Tuning a minibinder against a bacterial pilus formation protein

The surface this binder covers has three parts: a greasy stretch at the target's N terminus, a strand a little further along, and a lysine-bearing segment leading into the C-terminal tail. The target is a bacterial pilus formation protein N-terminal domain-containing protein, and the binder is an 86-residue miniprotein with two helices and two strands.

Target sequence: MNFLLMLGLILSPVGLSKSAKTYLMDEKTMALVRVGTGHSTVLSFPSKPQKVVLGNKGLFGVEYIENDLAITSLKGSSRSNLFVYLEKERFGFDLVGEAGSGDEIIFVKRKVGPHEAKH

Starting binder: DDLLYYEREDLDNPEDVLARLAYLQRRLAYEEDEEKAEYITELIYYYAYRLVYLMGFDDAVIQIDIEEYQGPGGAYVVLIVIVHAQ

Backbone model:
């Protein structure tokens, strides 16, 4: 289902480090989020989440913290969808509970095109 | 300053967008003003989406990673764009 298109501008053979992960989304998209058993994954939004709709409340926990949602996996090998409603927009996610650490912090940003810059 | 010249423009071919992204990535690498760096980062998001849109992936989630590395000539920034098609 997913296609990976990687644009690397300049690479050096010395050290490597990783910065924050950012997803550009709109209301039409569903993003995969991996949540490690015994770990939390933070989704950070442009504004305060108002309400969530979680497909399976028995499999994942959700806590509201300002602009963040902290998501925990309650059982291994679990799946659910999640819809997060902000004041003016909605974002959709596919949650996958897995062994290991999962995703740590994901910054969610709106896609902004030339005709959408004012919103 | 040169940032005002490269504000959000409706560039209509991928080569121009790639050139703009390459410029912004280089400009970010030596920007010391935190507010200007944030503005450059937002421009990178705008043009990265523009590129992916022009390539025909309008309905995709776009993952953008901006990574800093140390090399023989000093620090540099790599822009990584990953398209998660639906």
């Amino acid at each position: 289902m997913n296609f990976l298109l990687m644009l690397g501008l300049i690479l050096s053979p010395v050290g490597l480090s990783k910065s924050a992960k950012t997803y550009l989304m709109d209301e039409k998209t569903m993003a995969l989020v991996r949540v490690g058993t015994g770990h939390s994954t933070v989704l950070s939004f442009p504004s305060k989440p108002q309400k969530v709709v979680l497909g399976n409340k028995g499999l994942f926990g959700v806590e509201y913290i300002e602009n963040d949602l902290a998501i925990t996996s309650l059982k291994g090998s679990s799946r659910s969808n999640l819809f997060v409603y902000l004041e003016k927009e909605r974002f959709g996610f596919d949650l996958v509970g897995e062994a290991g650490s999962g995703d740590e912090i994901i910054f969610v940003k709106r896609k902004v095109g030339p005709h959408e810059a004012k919103h | 300053d040169d940032l005002l010249y490269y504000e959000r423009e409706d560039l209509d071919n991928p080569e121009d967008v790639l050139a703009r992204l390459a410029y912004l990535q280089r400009r970010l690498a030596y920007e010391e003003d935190e507010e200007k760096a944030e503005y450059i980062t937002e421009l990178i998001y705008y043009y990265a989406y523009r590129l992916v849109y022009l390539m025909g992936f309008d309905d995709a989630v776009i993952q953008i990673d901006i990574e800093e590395y140390q090399g023989p000539g000093g620090a540099y920034v790599v822009l990584i764009v990953i398209v998660h098609a639906q």

All structures and binding effects here come from computation, and none is an experimental finding. Each variant changes the reference, meaning the best binder so far, and is compared with it.

What does Glu68Val + Val81Ile do to the starting binder? The pair is predicted to improve binding and becomes the reference. On the binder's second strand, Val81 rests against target Leu7, while the longer Ile also reaches Leu5, a sensible match for this oily stretch. Glu68, on the first strand, only grazes target Ser17, and Val makes no lasting contact. Binder Asp59 also gains a salt bridge to target Lys28, so the credit cannot be assigned to one change.

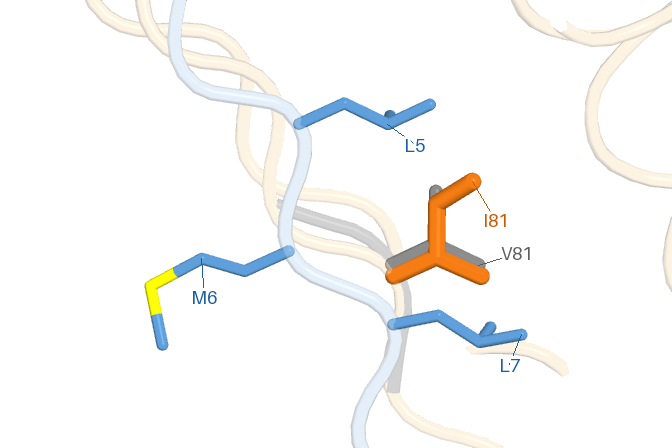
Val81Ile by target Leu5, Met6 and Leu7, with the old binder laid onto the new pose; in close-ups the old side chain is gray, the new one orange and target residues blue. Dashes in these pictures mark polar contacts in a single prediction; some don't hold up in repeat predictions, and the text doesn't count them.

How does Gln63Glu fare on the first strand? Predicted affinity increases, and the change is kept. Like Gln, Glu lies against target Lys21 and Tyr23, but it also meets Gly15 and hydrogen bonds to the backbone of Leu16. A carboxylate is a good acceptor for a backbone NH, which may explain the gain, though the binder also repositions and adds contacts with target Leu5 and Phe3.

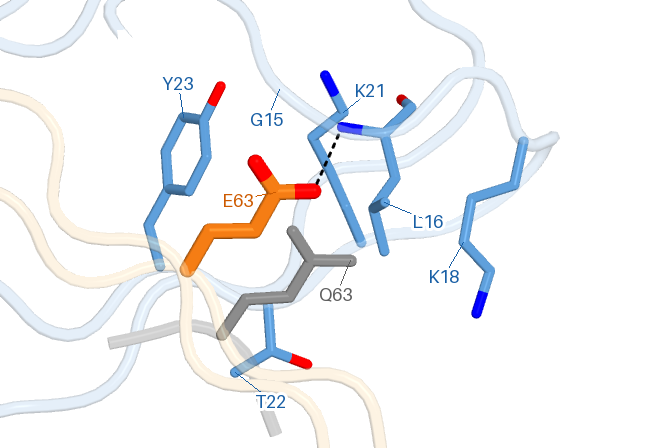
Gln63Glu with target Gly15, Leu16, Lys21 and Tyr23.

What about Ile62Met + His84Asp, one on each strand? The result is a large predicted loss. In the reference, Ile62 pairs its backbone with target Leu24 and touches Lys111, while His84 hydrogen bonds to the backbone of target Ser12. The variant cannot be placed reliably on the target, leaving no new contacts to read and either change possibly responsible.

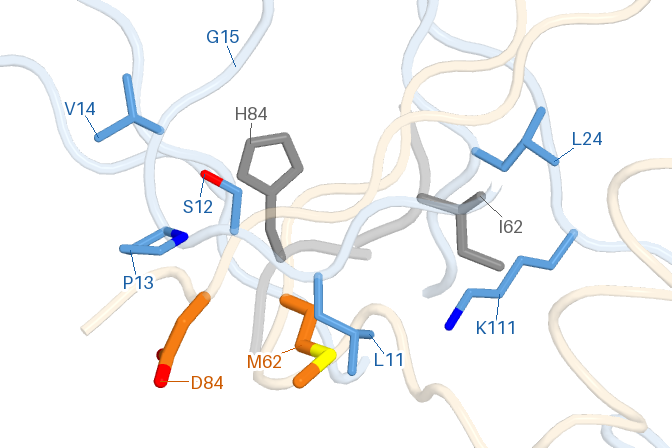
Ile62Met + His84Asp laid onto the earlier pose, near target Ser12, Leu24 and Lys111.

Does Val78Ile make a difference on the second strand? It is predicted to be harmless but no help, so the reference stays. Val touches target Met6, whereas Ile has no consistent partner. The binder settles differently and gives up some contacts with target Phe3 and Leu5, suggesting that these matter little.

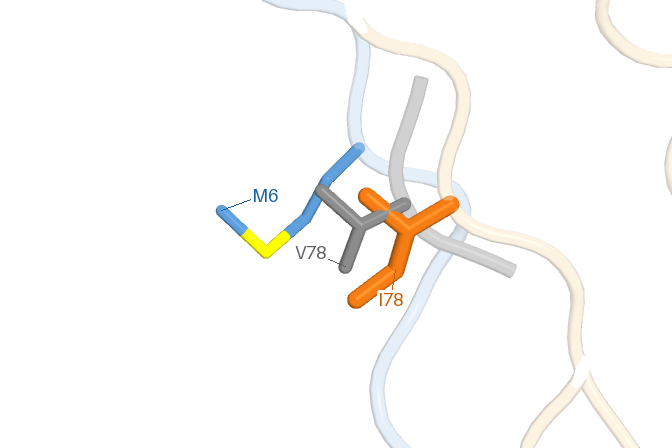
Val78Ile beside target Met6.

What happens with Tyr46Phe + Phe57Ile + Gln86Ser? Predicted affinity is about level, and none is kept. On the second helix, Phe46 extends Tyr's contact with target Val112 to Gly113 and Pro114. In the loops, Ile57 loses Phe's contact with target Leu11, and Ser86 loses Gln's hydrogen bond to the backbone of target Met30. These effects may cancel, or each may be small.

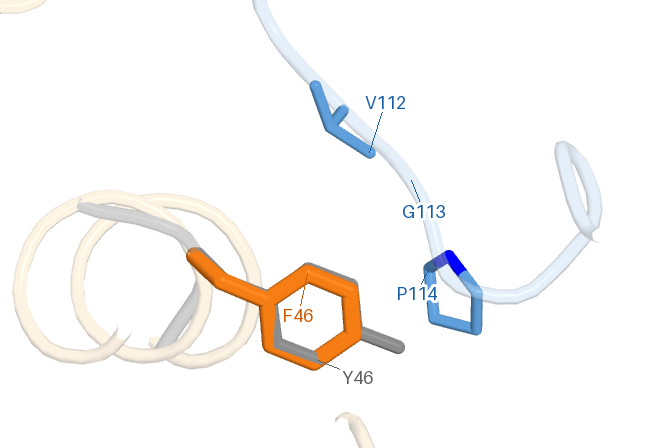
Tyr46Phe with target Val112, Gly113 and Pro114.

Where does Tyr46Thr + Ile62Met + Ile64Val lead? It brings a predicted gain and becomes the reference. Thr46 meets target Val112, Gly113 and Pro114, where Tyr met only Val112, and binder Asp10 now hydrogen bonds to target His115. A smaller side chain may let the tail settle closer. Met62 and Val64 keep their backbone pairing with target Leu24 and Thr22, respectively, though Met drops the Lys111 contact. Met62 is evidently tolerable in this company, which casts some suspicion on the earlier His84Asp.

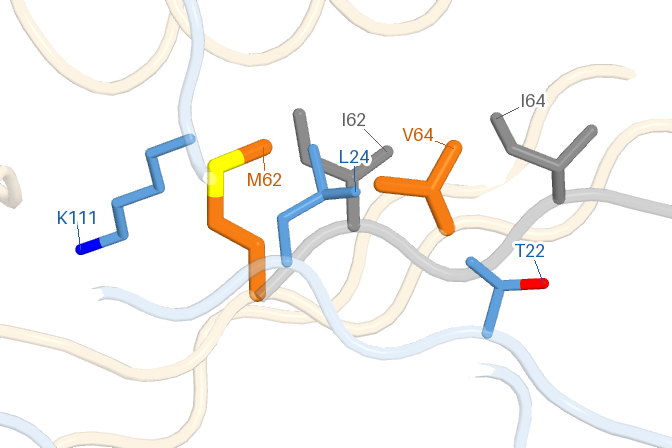
Ile62Met and Ile64Val with target Thr22, Leu24 and Lys111.

What is the effect of Tyr45Leu on the second helix? It is predicted to impair binding and is dropped. Tyr spans target Thr22, Leu24 and Lys109, linking the target's strand to its C-terminal segment. Leu keeps only Lys109, probably because it lacks the reach and broad face of the ring.

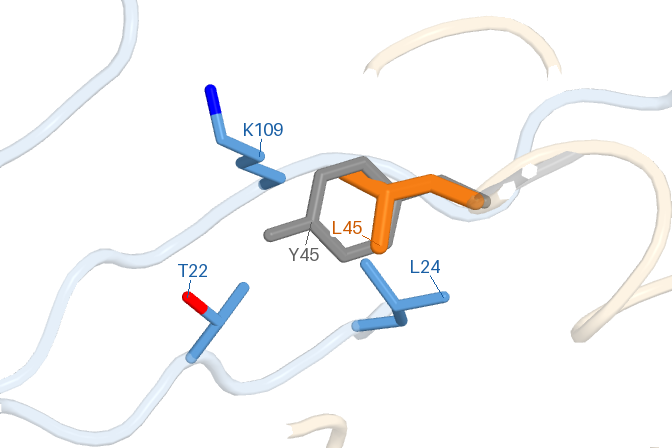
Tyr45Leu with target Thr22, Leu24 and Lys109.

How about Tyr45Phe + Met62His? Predicted affinity decreases sharply, and no trustworthy complex emerges. Phe removes the hydroxyl from the ring that lay against target Thr22, Leu24 and Lys109, while His puts a polar ring where Met met the greasy Leu24. Either could be costly, and this pair does not separate them.

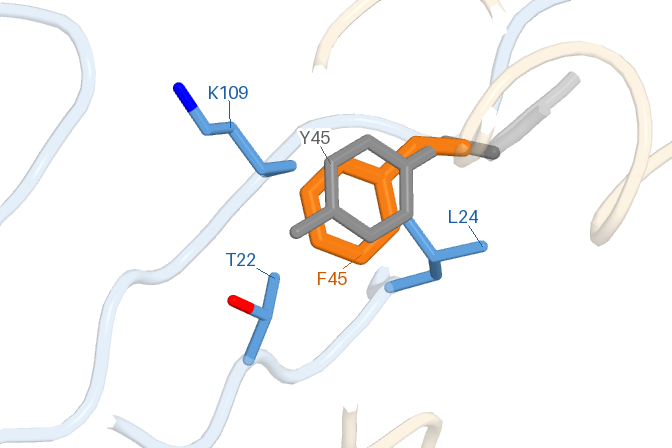
Tyr45Phe near target Thr22, Leu24 and Lys109.

What comes of Leu79Tyr on the second strand? This single change is predicted to diminish binding greatly. Leu79 pairs its backbone with target Met6 and Gly8 and rests its side chain on Leu7. With Tyr, the binding mode is uncertain. A bulky ring with a polar tip may fit poorly here, or may disturb the binder's own fold.

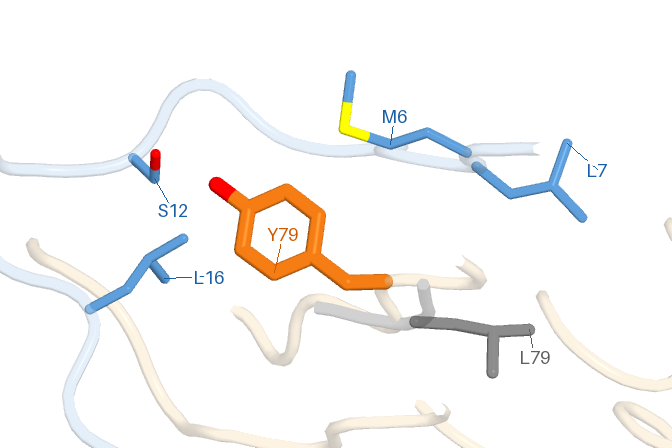
Leu79Tyr laid onto the earlier pose, near target Met6, Leu7, Ser12 and Leu16.

And Met62Val, back on the first strand? It is predicted to boost binding and is carried forward. Both residues pair with the backbone of target Leu24 and touch its side chain, so the contacts do not explain the gain. One possibility is that compact, beta-branched Val, which favors strands, holds the pairing more steadily than flexible Met.

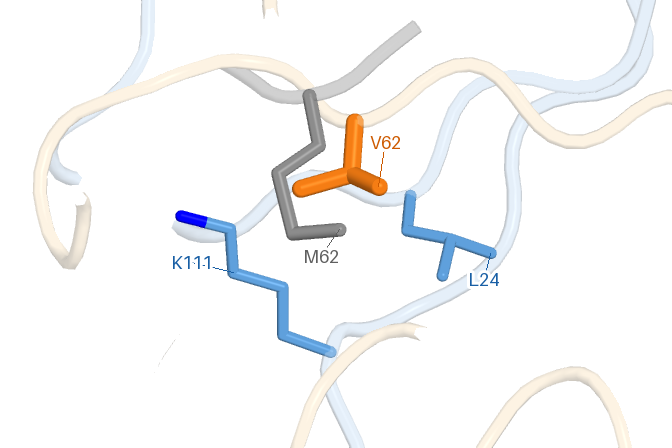
Met62Val with target Leu24 and Lys111.

How does the binder respond to Gln25Ile + Thr46Trp, one on each helix? The pair is predicted to be very harmful. Gln25 only brushes target Met6, and Ile finds no regular partner. Trp46 retains target Val112 but loses Gly113 and Pro114. The binder moves, and its Arg8 and Asp10 lose their hydrogen bonds to target His115. The large ring plausibly displaces the tail, although Ile25 may contribute.

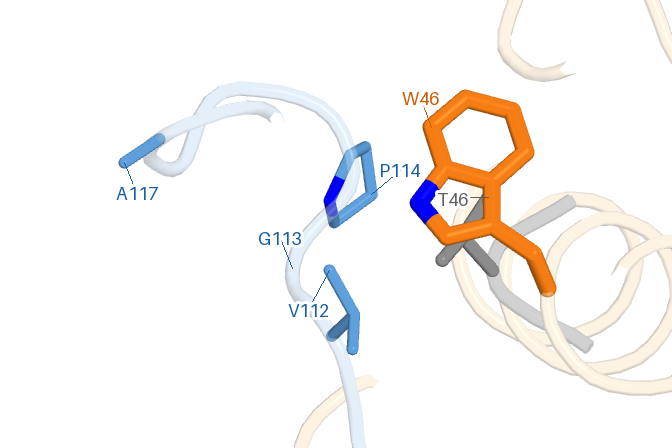
Thr46Trp with target Val112, Gly113, Pro114 and Ala117.

What follows from Leu79Ile + Ile80Thr on the second strand? Predicted binding is essentially unchanged, and the reference stands. Ile79 loses Leu's backbone pairing with target Met6 and Gly8 and only skims Leu5 through Leu7. The light contacts at binder position 80 slide from target Gly8 and Ile10 to Leu4 through Met6. This part of the interface seems able to rearrange at little cost.

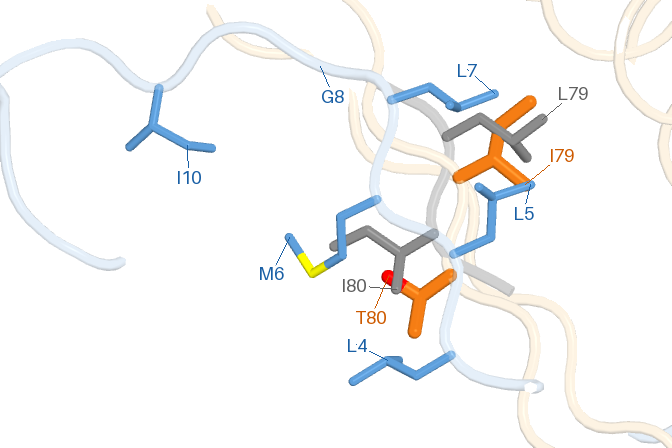
Leu79Ile + Ile80Thr along target Leu4 to Gly8 and Ile10.

Does Gln25Arg matter on the first helix? It is predicted to be neutral and is not retained. Arg lies against target Phe3, where Gln merely grazed Met6. Arginine can stack well on an aromatic ring, but the binder also moves and loses contacts with target Leu9, Leu11 and Leu16, perhaps offsetting any benefit.

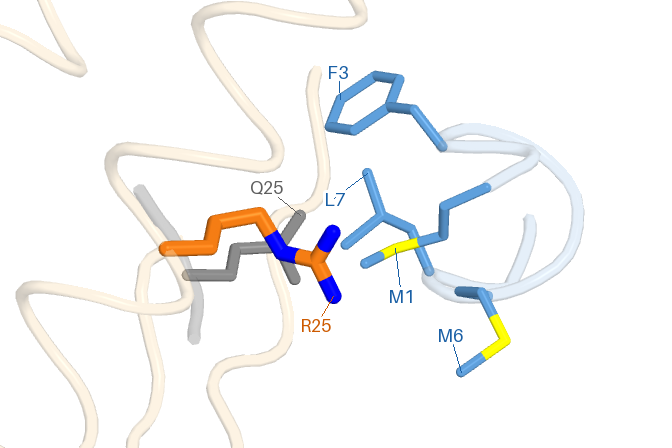
Gln25Arg with target Met1, Phe3, Met6 and Leu7.

What does Val83Ala do near the end of the second strand? It is predicted to impair binding severely. Val pairs its backbone with target Ile10 and Ser12 and presses against Leu11, and Ala sustains none of this. Ala offers less greasy surface and favors strands less, so the pairing probably loosens. Distant contacts go too, including the salt bridge from binder Asp58 to target Lys28.

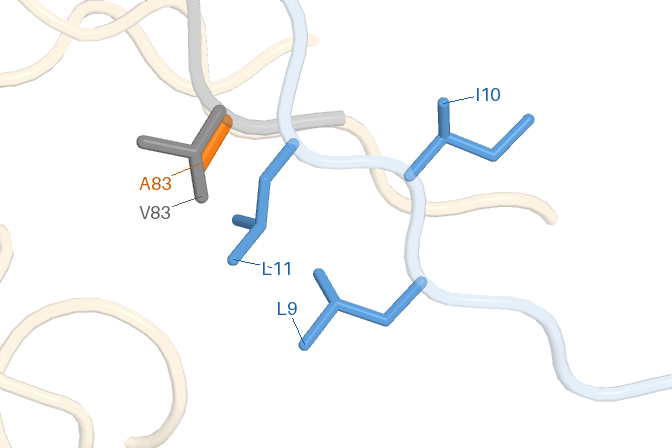
Val83Ala with target Leu9, Ile10 and Leu11.

What is the outcome of Arg8Ser + Glu63Lys + Ala85Val? Predicted affinity falls steeply, and the complex cannot be modelled with confidence. In the reference, loop residues Arg8 and Ala85 pair their backbones with target His115 and Ser12, respectively, and Glu63 hydrogen bonds to the backbone of target Leu16. A Lys side chain cannot accept a hydrogen bond as Glu does, but any of the three changes could be responsible.

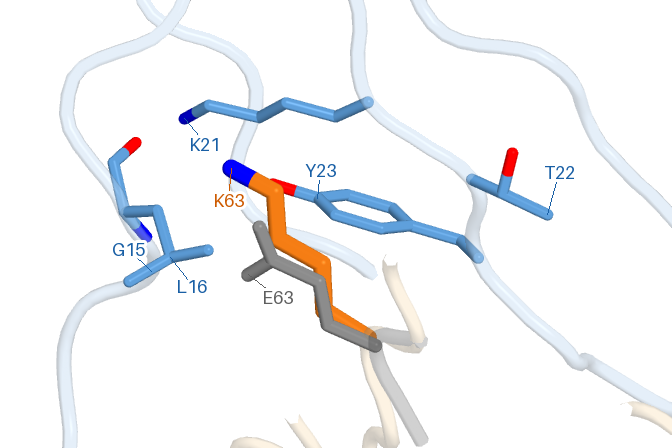
Glu63Lys laid onto the earlier pose, near target Gly15, Leu16, Lys21 and Tyr23.

How does Phe57Tyr + Val62Tyr + Ile82Arg turn out? It gives a large predicted loss. Tyr57 gives up Phe's contact with target Leu11, while Tyr62 keeps the Leu24 pairing and adds Lys111. On the second strand, Arg82 leaves Ile's partners, target Ile10 and Leu16, for Leu4. Binder Glu63 and Ala85 also lose hydrogen bonds. Putting a charge into a greasy site is a plausible cause, though it is not tested alone.

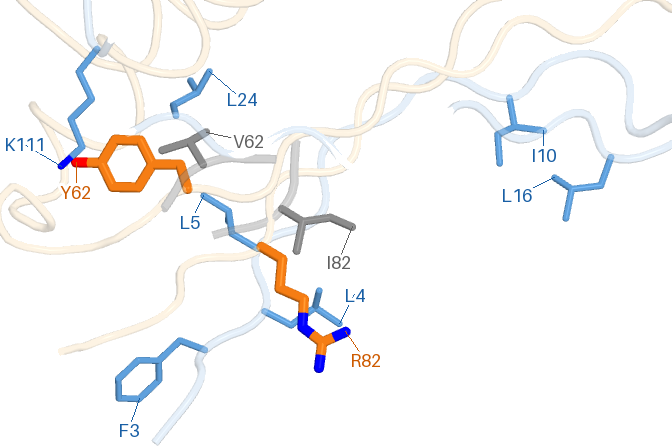
Val62Tyr and Ile82Arg with target Leu4, Ile10, Leu16, Leu24 and Lys111.

What about Glu42Asp + Val68Lys + Ile80Thr? Predicted affinity stays about the same, so these are left behind. On the second helix, the shorter Asp42 loses Glu's salt bridge to target Lys109. Neither Val nor Lys at binder position 68 engages the target consistently, and Thr80 again skims target Leu4 through Met6 as the binder repositions. The salt bridge appears dispensable in this combination.

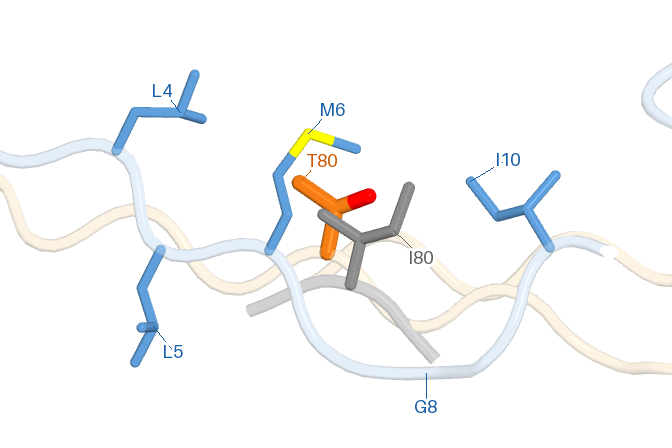
Ile80Thr with target Leu4, Leu5, Met6, Gly8 and Ile10.

What does Thr46Tyr, restoring the starting residue, do? Predicted affinity decreases, so Thr stays. Tyr touches target Val112 but not Gly113 or Pro114, and hydrogen bonds from binder Arg8 and Asp10 to target His115 disappear. This single change supports a role for Thr in the earlier gain. Since Phe also reached Pro114 in a variant with no predicted benefit, the advantage may lie in letting His115 engage.

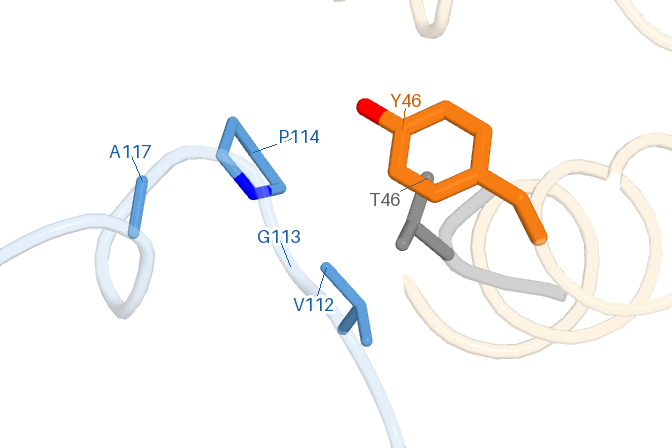
Thr46Tyr with target Val112, Gly113, Pro114 and Ala117.

What happens with Asp10Val in the binder's N-terminal loop? It is predicted to be harmful and is set aside. Asp hydrogen bonds to both the backbone and side chain of target His115, whereas nonpolar Val can only lean against it. Binder Arg8 also loses its pairing with His115, suggesting that Asp helps hold the tail in place.

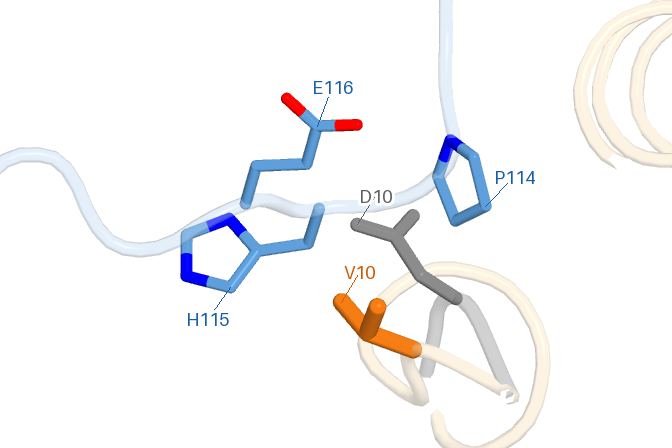
Asp10Val near target Pro114, His115 and Glu116, with the old binder laid onto the new pose.

The best design overall is the reference established by Met62Val. Relative to the start it carries Tyr46Thr + Ile62Val + Gln63Glu + Ile64Val + Glu68Val + Val81Ile, with a large predicted gain in binding and a confidently modelled interface.

Final binder: DDLLYYEREDLDNPEDVLARLAYLQRRLAYEEDEEKAEYITELIYTYAYRLVYLMGFDDAVVEVDIEVYQGPGGAYVVLIIIVHAQ

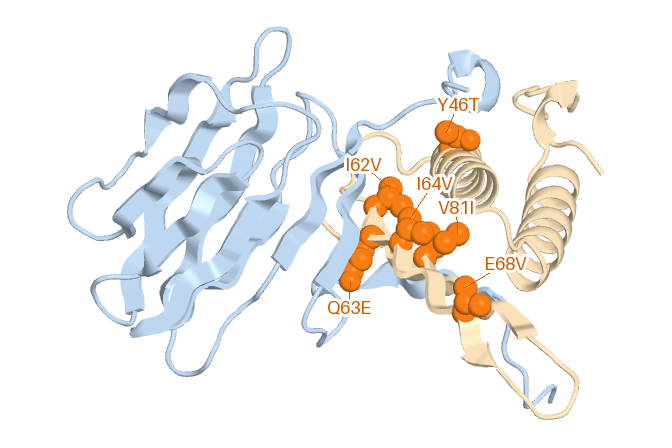
The final complex, with the target pale blue, the binder pale orange and side chains that differ from the start as orange spheres.

Against this target, the predictions favor backbone pairing supported by modest hydrophobic side chains. On the binder's first strand, that means Val62 and Val64 against target Leu24 and Thr22, with Glu63 accepting a hydrogen bond from target Leu16. On the second, aliphatic residues at 79 and 81 to 83 line the target's greasy N-terminal stretch, with Val83 especially important.

Toward the target's C terminus, the predictions favor a broad Tyr at binder position 45, a small Thr at 46 and a hydrogen-bonding Asp at 10 for target His115. Binder positions 25, 68, 78 and 80 look more forgiving. The changes to avoid are Tyr at 46 or 79, Leu at 45, Ala at 83 and Val at 10. Trp46, His62, Lys63, Arg82 and Asp84 also deserve caution, though each appears only alongside other changes.